Side-chain requirements of a minibinder against an MH2 domain

The binder covers a surface of a bilaterian MH2 domain-containing protein where strands bearing tryptophans are bordered by loops, one rich in arginine and another carrying aspartates and a proline. The binder itself is a helical miniprotein of 66 residues. All structures and effects described here come from computational prediction, and none has been confirmed by experiment.

Target sequence: ANDYDGSSRVRWCSLAYWELCTRVGRVFPVSKSVENVFGDMPHGDGLSLGTLATQNEAECEVVKRTRAKIGFGLTLSREDDGVWLYNRGDFAVFVNSPTLTGPNRTTTIVHKVQPGYSVKIFDYAKSACYQSLQNPELLDGPIDHNSVRISFVKGWGPKYSRQVITSCPCWLEVLLVPR

Starting binder sequence: MSRSFYDRPEYREERKRLMKKYMEKYRKKKPNWSEKEIREAAEEDVYMTIRLLAYMDNLERYLRRR

Structure prediction before any mutation:
Amino acid sequence: ANDYDGSSRVRWCSLAYWELCTRVGRVFPVSKSVENVFGDMPHGDGLSLGTLATQNEAECEVVKRTRAKIGFGLTLSREDDGVWLYNRGDFAVFVNSPTLTGPNRTTTIVHKVQPGYSVKIFDYAKSACYQSLQNPELLDGPIDHNSVRISFVKGWGPKYSRQVITSCPCWLEVLLVPR
Amino acid sequence: MSRSFYDRPEYREERKRLMKKYMEKYRKKKPNWSEKEIREAAEEDVYMTIRLLAYMDNLERYLRRR
Repeated sequence: ANDYDGSSRVRWCSLAYWELCTRVGRVFPVSKSVENVFGDMPHGDGLSLGTLATQNEAECEVVKRTRAKIGFGLTLSREDDGVWLYNRGDFAVFVNSPTLTGPNRTTTIVHKVQPGYSVKIFDYAKSACYQSLQNPELLDGPIDHNSVRISFVKGWGPKYSRQVITSCPCWLEVLLVPR
Repeated sequence: MSRSFYDRPEYREERKRLMKKYMEKYRKKKPNWSEKEIREAAEEDVYMTIRLLAYMDNLERYLRRR
């Protein structure tokens, strides 16, 4: 049966796909409560990174190898308490989120999500709480209170050889609409 | 949703470089698009890229104060 009735199809996030420092494809609006993001292994409706990859045939080898590992990718689900990620692929994905890092943490910490596992990557209540605790004097420019970063296959941060997200070959930004 | 970071002078040359880069990319990849469609897509990508750079610059400055 069709679960769409028109009144519940409000955009709750947008997806931006990146390879290293380069935007690939358009920003993808998400209104469905469940959205798939996959590589060369199609799974229902959603964002096909395999289709987007045809836009950048001359990219470096590490990007090509990482793209090939995205496979069935992942599923993002909006739930009452937050956003959940389910890893449908054959390789780990790595997540950095303001509600996983905690308030006032500036060290990049990523959570590894193994194939077949799910994690709550954004908690609505914690986000609201953490934002009320922020020091406004330290906020010059965009603060990613409503942004989650997901890297396919490769982690980043202090305990990884890749120190920053823009060194990751294939990564996704989830831009949440504030609640 | 403030855009004040986007208009900072330190990003002026980068905005120009990125705009040229993404315009050329879309003209090659989307030859059937109108100039308006190409410009809008490139502007979106430039905005998203500058937003990312501003976030990373803020984080780097914050860590140096410690």

Each variant is made from, and compared with, the incumbent, meaning the best design so far. Substitutions are always in the binder and are carried forward only when their variant becomes the incumbent.

1. Glu44 to Lys is predicted to be very harmful. The glutamate, in helix 3, forms a salt bridge with target Arg26 and a hydrogen bond to the backbone of target Val27. The lysine cannot be placed with confidence, but repulsion from this basic loop is a plausible cause.

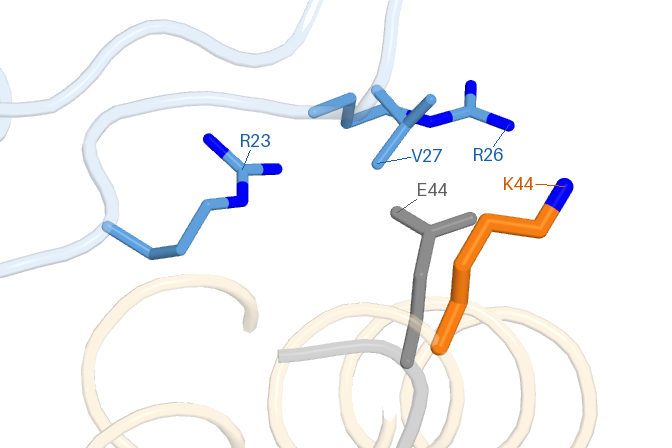
Glu44 to Lys, with the old side chain gray, the new one orange, and target Arg23, Arg26 and Val27 blue. These views use one predicted model apiece and draw its polar contacts as dashes; the discussion ignores those that don't recur across predictions.

2. Lys30 to Gly scores above the incumbent and replaces it. Neither residue makes lasting contact with the target, so contacts do not explain the gain. Glycine may simply suit the shape of this binder loop.

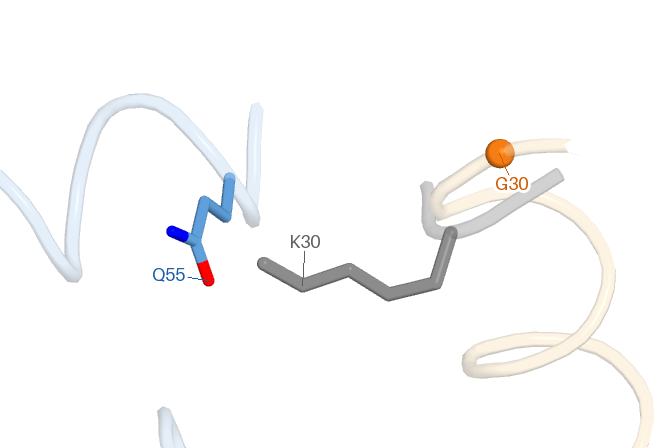
Lys30 to Gly, with target Gln55.

3. Tyr62 to His is predicted to be harmless, but brings no gain and is not retained. The tyrosine, in helix 3, rests against target Thr106 and Leu139, whereas histidine only grazes target Leu138. That packing appears dispensable.

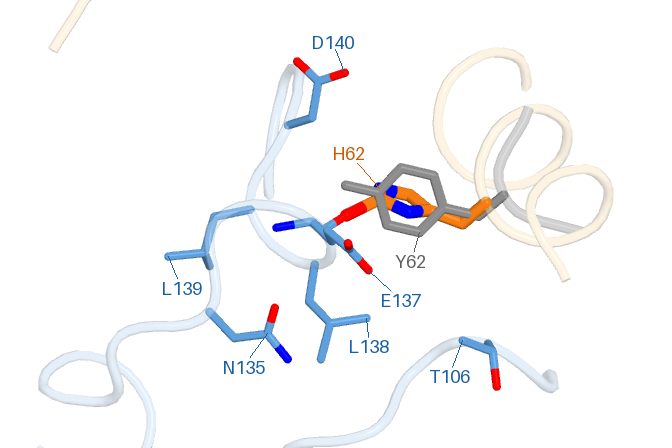
Tyr62 to His, with target Thr106, Leu138 and Leu139.

4. With Tyr22 to Glu, computed binding goes down. From helix 2, the tyrosine lies against target Arg23 and hydrogen-bonds to its backbone. Glutamate does neither despite its complementary charge, and binder Lys25 also loses its bond to that backbone.

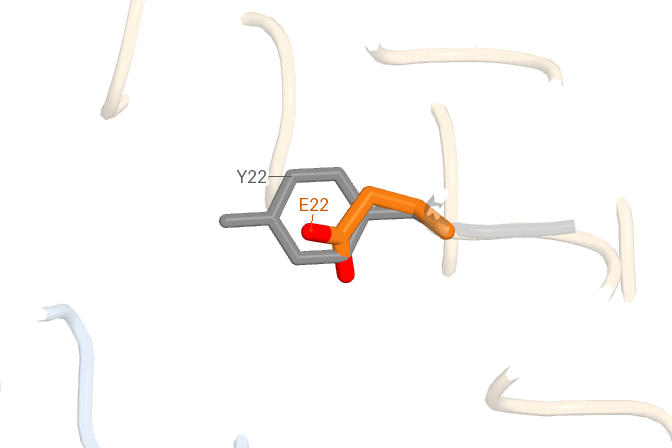
Tyr22 to Glu, with the old binder superimposed on the new pose.

5. Tyr26 to Arg, Ala54 to Pro and Tyr55 to His are together strongly disfavored by the calculation. Arg26 of the binder bonds to the backbone of target Gly25 but brings positive charge near target Arg23. The proline still meets target Pro142 yet may distort helix 3, while the histidine keeps target Asp144 and loses Arg149. The binder shifts, and no single substitution can be blamed.

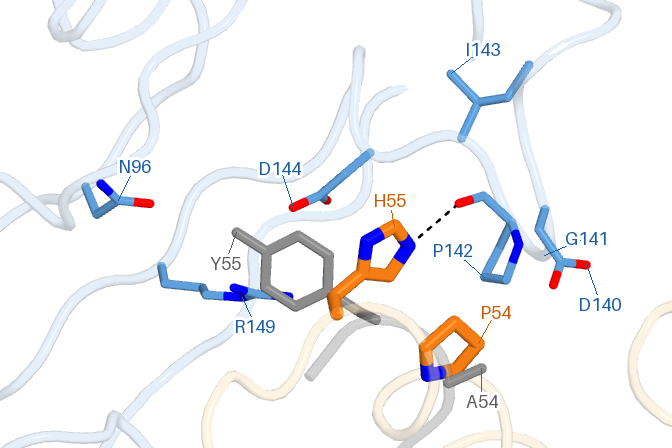
Tyr55 to His and Ala54 to Pro, with target Pro142, Asp144 and Arg149.

6. Arg61 to Gln underperforms in silico. Only a glancing contact from helix 3 to target Leu139 disappears, which explains little. Removing a positive charge near the target's acidic loop may contribute.

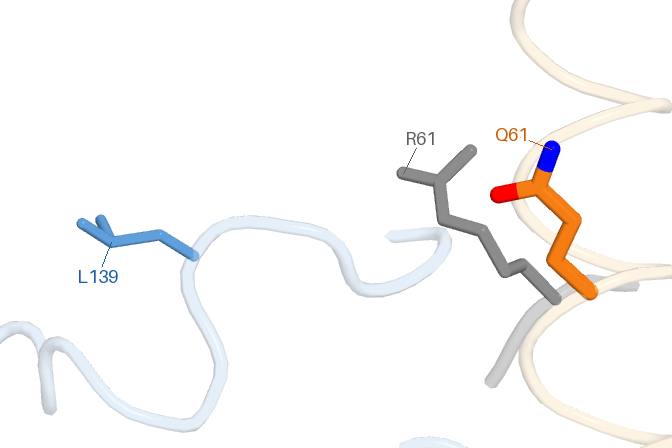
Arg61 to Gln, with target Leu139.

7. Lys29 to Gln is predicted to be helpful and is carried forward. Where lysine merely brushes target Gln55, glutamine packs against it and forms a hydrogen bond, as paired amides readily do. Binder Lys25 and Tyr26 also gain bonds to the backbone of target Gly25, suggesting a better seated helix 2.

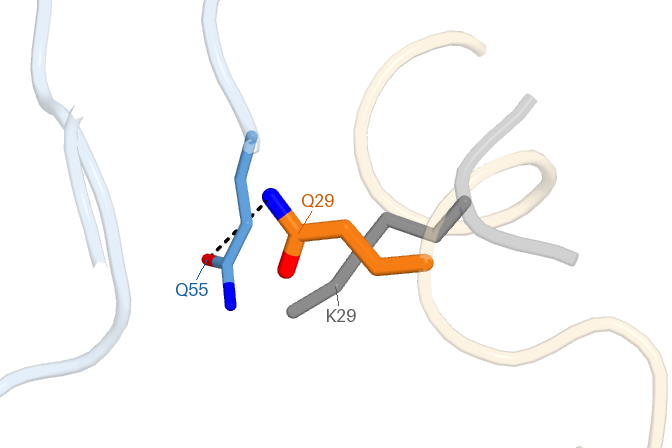
Lys29 to Gln, with target Gln55.

8. Lys25 to Glu scores far below the incumbent. The lysine donates hydrogen bonds to the backbone of target Arg23 and Gly25. Glutamate cannot donate such bonds and only skims target Thr22, which probably accounts for the loss.

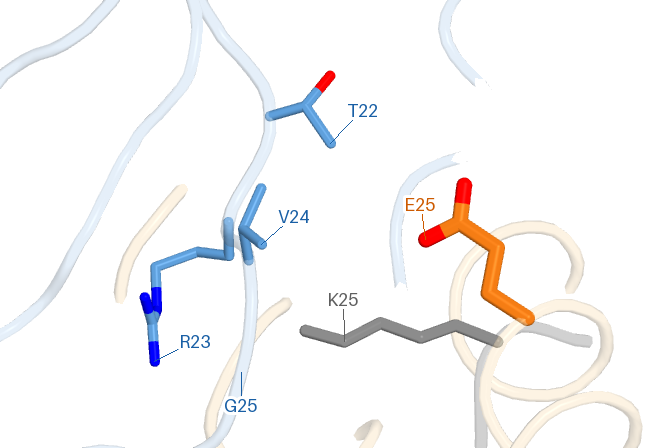
Lys25 to Glu, with target Thr22, Arg23 and Gly25.

9. Lys21 to Ala lowers computed binding. The lysine packs against and hydrogen-bonds to target Thr22, which alanine seems too short to reach. Binder Lys25, a helical turn away, also lets go of target Gly25.

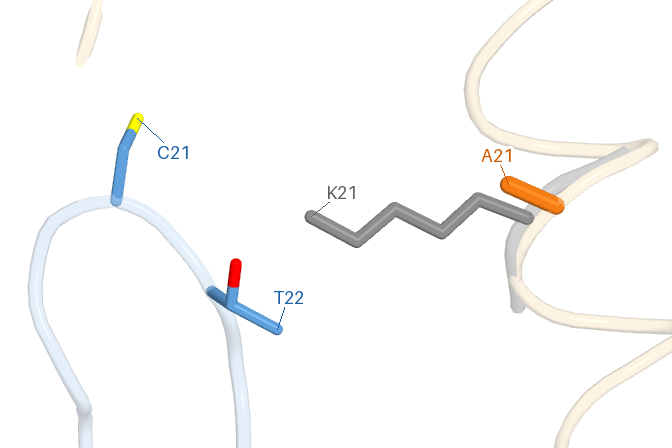
Lys21 to Ala, with target Cys21 and Thr22.

10. Tyr22 to Asp is disfavored by the calculation. The packing and backbone bond at target Arg23 vanish, the pose moves, and binder Lys21 and Lys25 lose contacts too. Both acidic replacements suggest that the ring and hydroxyl serve better here than a negative charge.

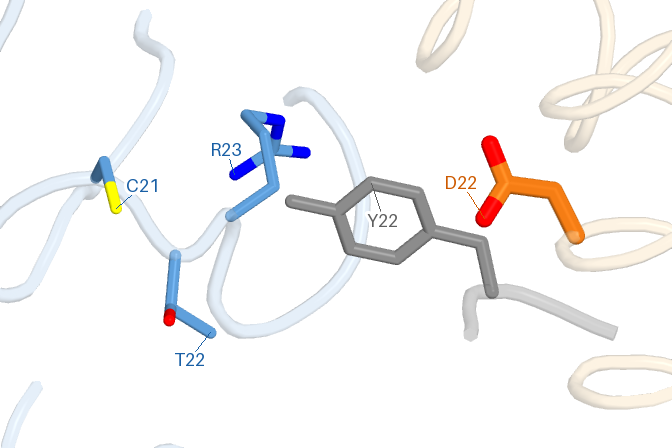
Tyr22 to Asp, with target Cys21, Thr22 and Arg23.

11. The variant combining Arg8 to Glu, Trp33 to Ile and Leu63 to Lys underperforms in silico. The arginine's salt bridge and backbone bond with target Asp140 are lost, as are the faint contacts of the tryptophan with target Arg26 and the leucine with target Thr106. Charge reversal at position 8 is a plausible cause, though it is not isolated.

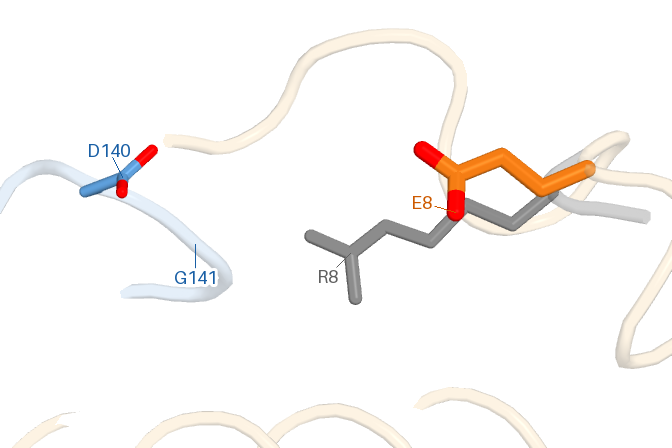
Arg8 to Glu, with target Asp140 and Gly141.

12. The variant combining Trp33 to Tyr, Met56 to Leu and Tyr62 to His outperforms in silico and becomes the incumbent. Loop position 33 loses its light touch on target Arg26. Position 56 trades packing against target Val164 and Thr166 for marginal contact with Ile165 and Thr166, and the histidine lies against target Thr106 and Leu138. These contacts do not readily explain the gain, and the histidine alone was neutral in variant 3.

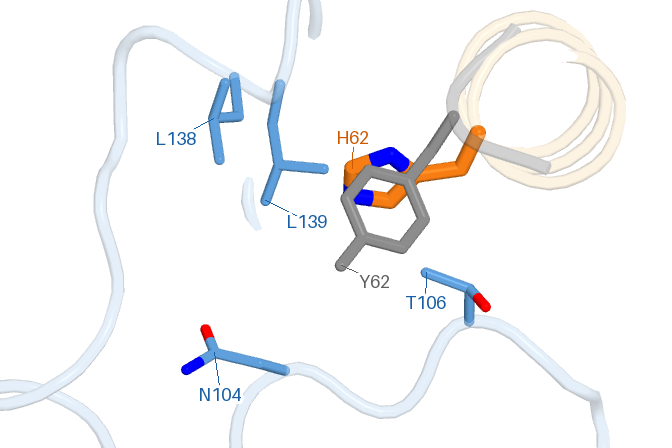
Tyr62 to His, with target Thr106, Leu138 and Leu139.

13. With Leu56 to Lys, computed binding drops sharply. The leucine lightly contacts target Ile165 and Thr166, and the lysine target Cys21 and Thr166. A charge may be costly beside this largely nonpolar patch, and binder Lys21 and Tyr22 also lose their hydrogen bonds to the target.

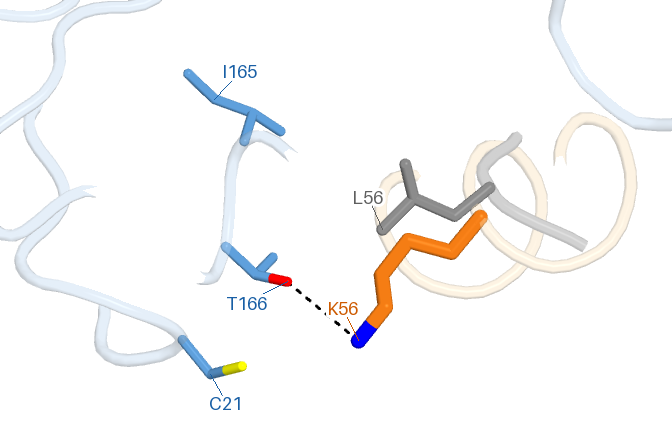
Leu56 to Lys, with target Cys21, Ile165 and Thr166.

14. Met48 to Gln, Tyr55 to Lys and Arg66 to Leu are jointly predicted to be very harmful. Glutamine gives up the methionine's packing against target Trp18, Arg23 and Val27, while lysine keeps target Asp144 but loses Arg149. The terminal leucine finds target Pro103, Tyr130 and Leu133 in a different binding pose, so individual effects cannot be separated.

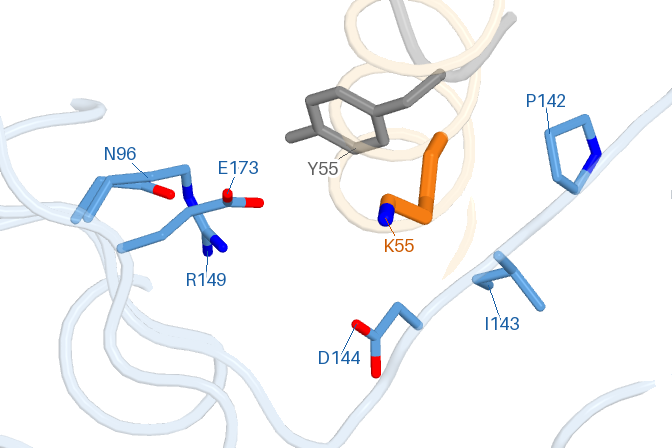
Tyr55 to Lys, with target Pro142, Ile143, Asp144 and Arg149.

15. Asp7 to Asn scores about level with the incumbent, which stays. Neither side chain engages the target from helix 1, consistent with this charge mattering little.

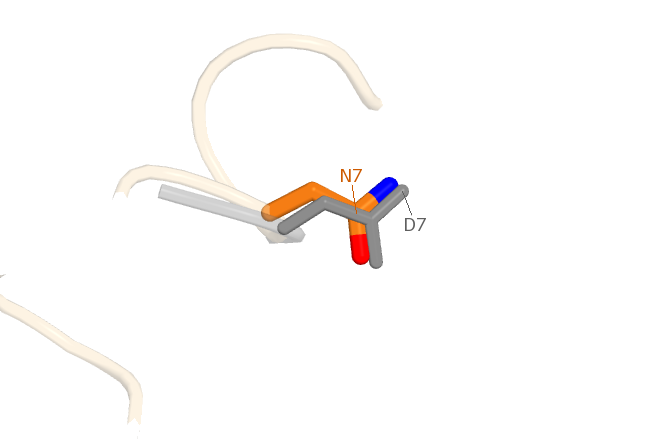
Asp7 to Asn, with no target residue near enough to be drawn.

16. Leu52 to Phe is strongly disfavored by the calculation. From helix 3, leucine nestles against target Trp18, Thr166 and Trp171. Phenylalanine exchanges target Trp171 for Cys21, the pose shifts, and binder Phe5 and Lys21 lose contacts. The ring is probably too bulky for this site.

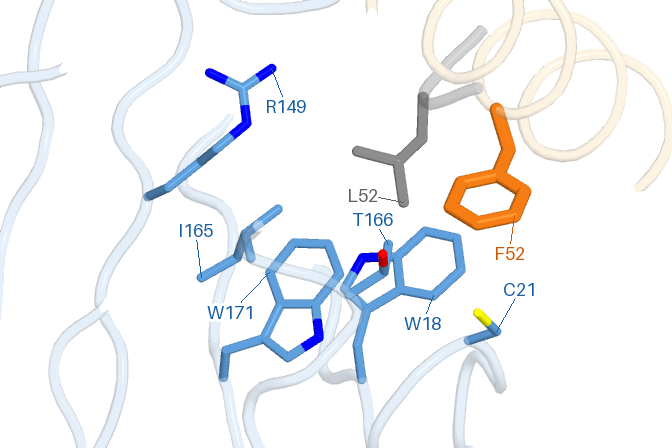
Leu52 to Phe, with target Trp18, Cys21, Thr166 and Trp171.

17. Tyr22 to Phe, Asn58 to Gly and His62 to Tyr together score below the incumbent. Phenylalanine, lacking the hydroxyl, no longer holds target Arg23, and glycine loses target Asp140 and may loosen helix 3. Position 62 keeps its partners, so the other substitutions are the likelier causes, although neither is tested alone.

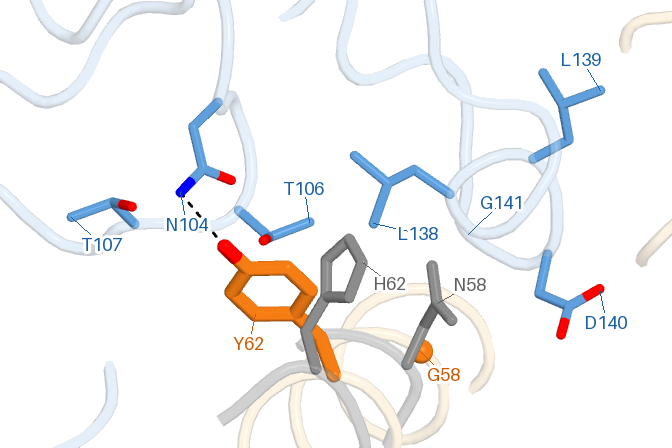
His62 to Tyr and Asn58 to Gly, with target Thr106, Leu138 and Asp140.

18. Leu56 to Ile leaves computed binding essentially unchanged and is not adopted. Isoleucine packs against target Val164 and Thr166 where leucine made only light contact, but binder Gln29 loses its bond to target Gln55. The position seems to accept different nonpolar shapes.

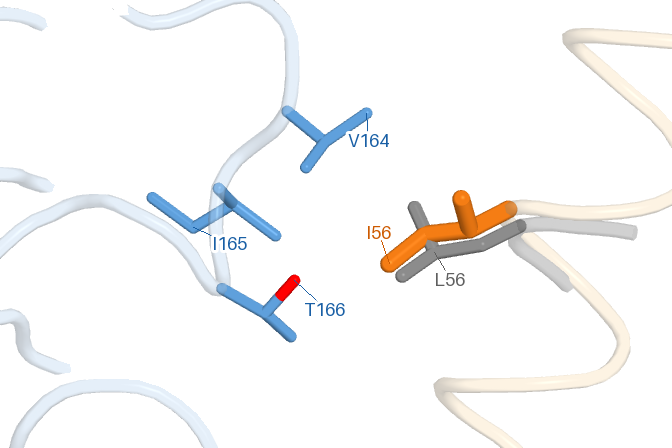
Leu56 to Ile, with target Val164, Ile165 and Thr166.

The best design overall is variant 12, which carries Lys29 to Gln, Lys30 to Gly, Trp33 to Tyr, Met56 to Leu and Tyr62 to His. It scores far above the starting design, and its interface is predicted with confidence.

Final binder sequence: MSRSFYDRPEYREERKRLMKKYMEKYRKQGPNYSEKEIREAAEEDVYMTIRLLAYLDNLERHLRRR

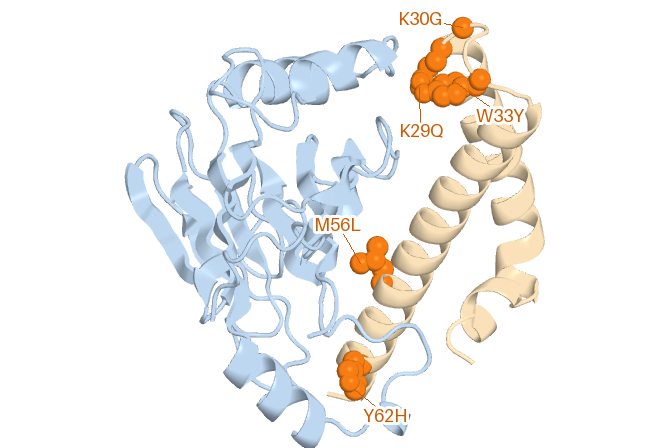
The final complex, with the target pale blue, the binder pale orange and side chains that differ from the start as orange spheres.

The predictions favor a binder whose helix 3 presents aliphatic side chains to the target's tryptophans. Binder Leu52 fits against target Trp18 and Trp171, with binder Met48 alongside and a nonpolar residue at position 56. On helix 2 they favor hydrogen-bond donors: Lys21, Tyr22 and Lys25 for the target loop from Thr22 to Gly25, and Gln29 for target Gln55. Glycine is preferred to lysine at position 30 in the following binder loop.

Complementary charges flank this core. Binder Glu44 and Asp45 face the basic loop, while binder Arg8, Arg51 and Arg61 pair with target Asp140 or Asp144, and binder Ala54 and Tyr55 pack along the same acidic loop. Of these, only Glu44 and Arg61 are tested singly. The calculations argue against reversing the charge at binder position 25 or 44, placing an acid at 22, trimming Lys21 to alanine, neutralizing Arg61, or introducing phenylalanine at 52 or lysine at 56.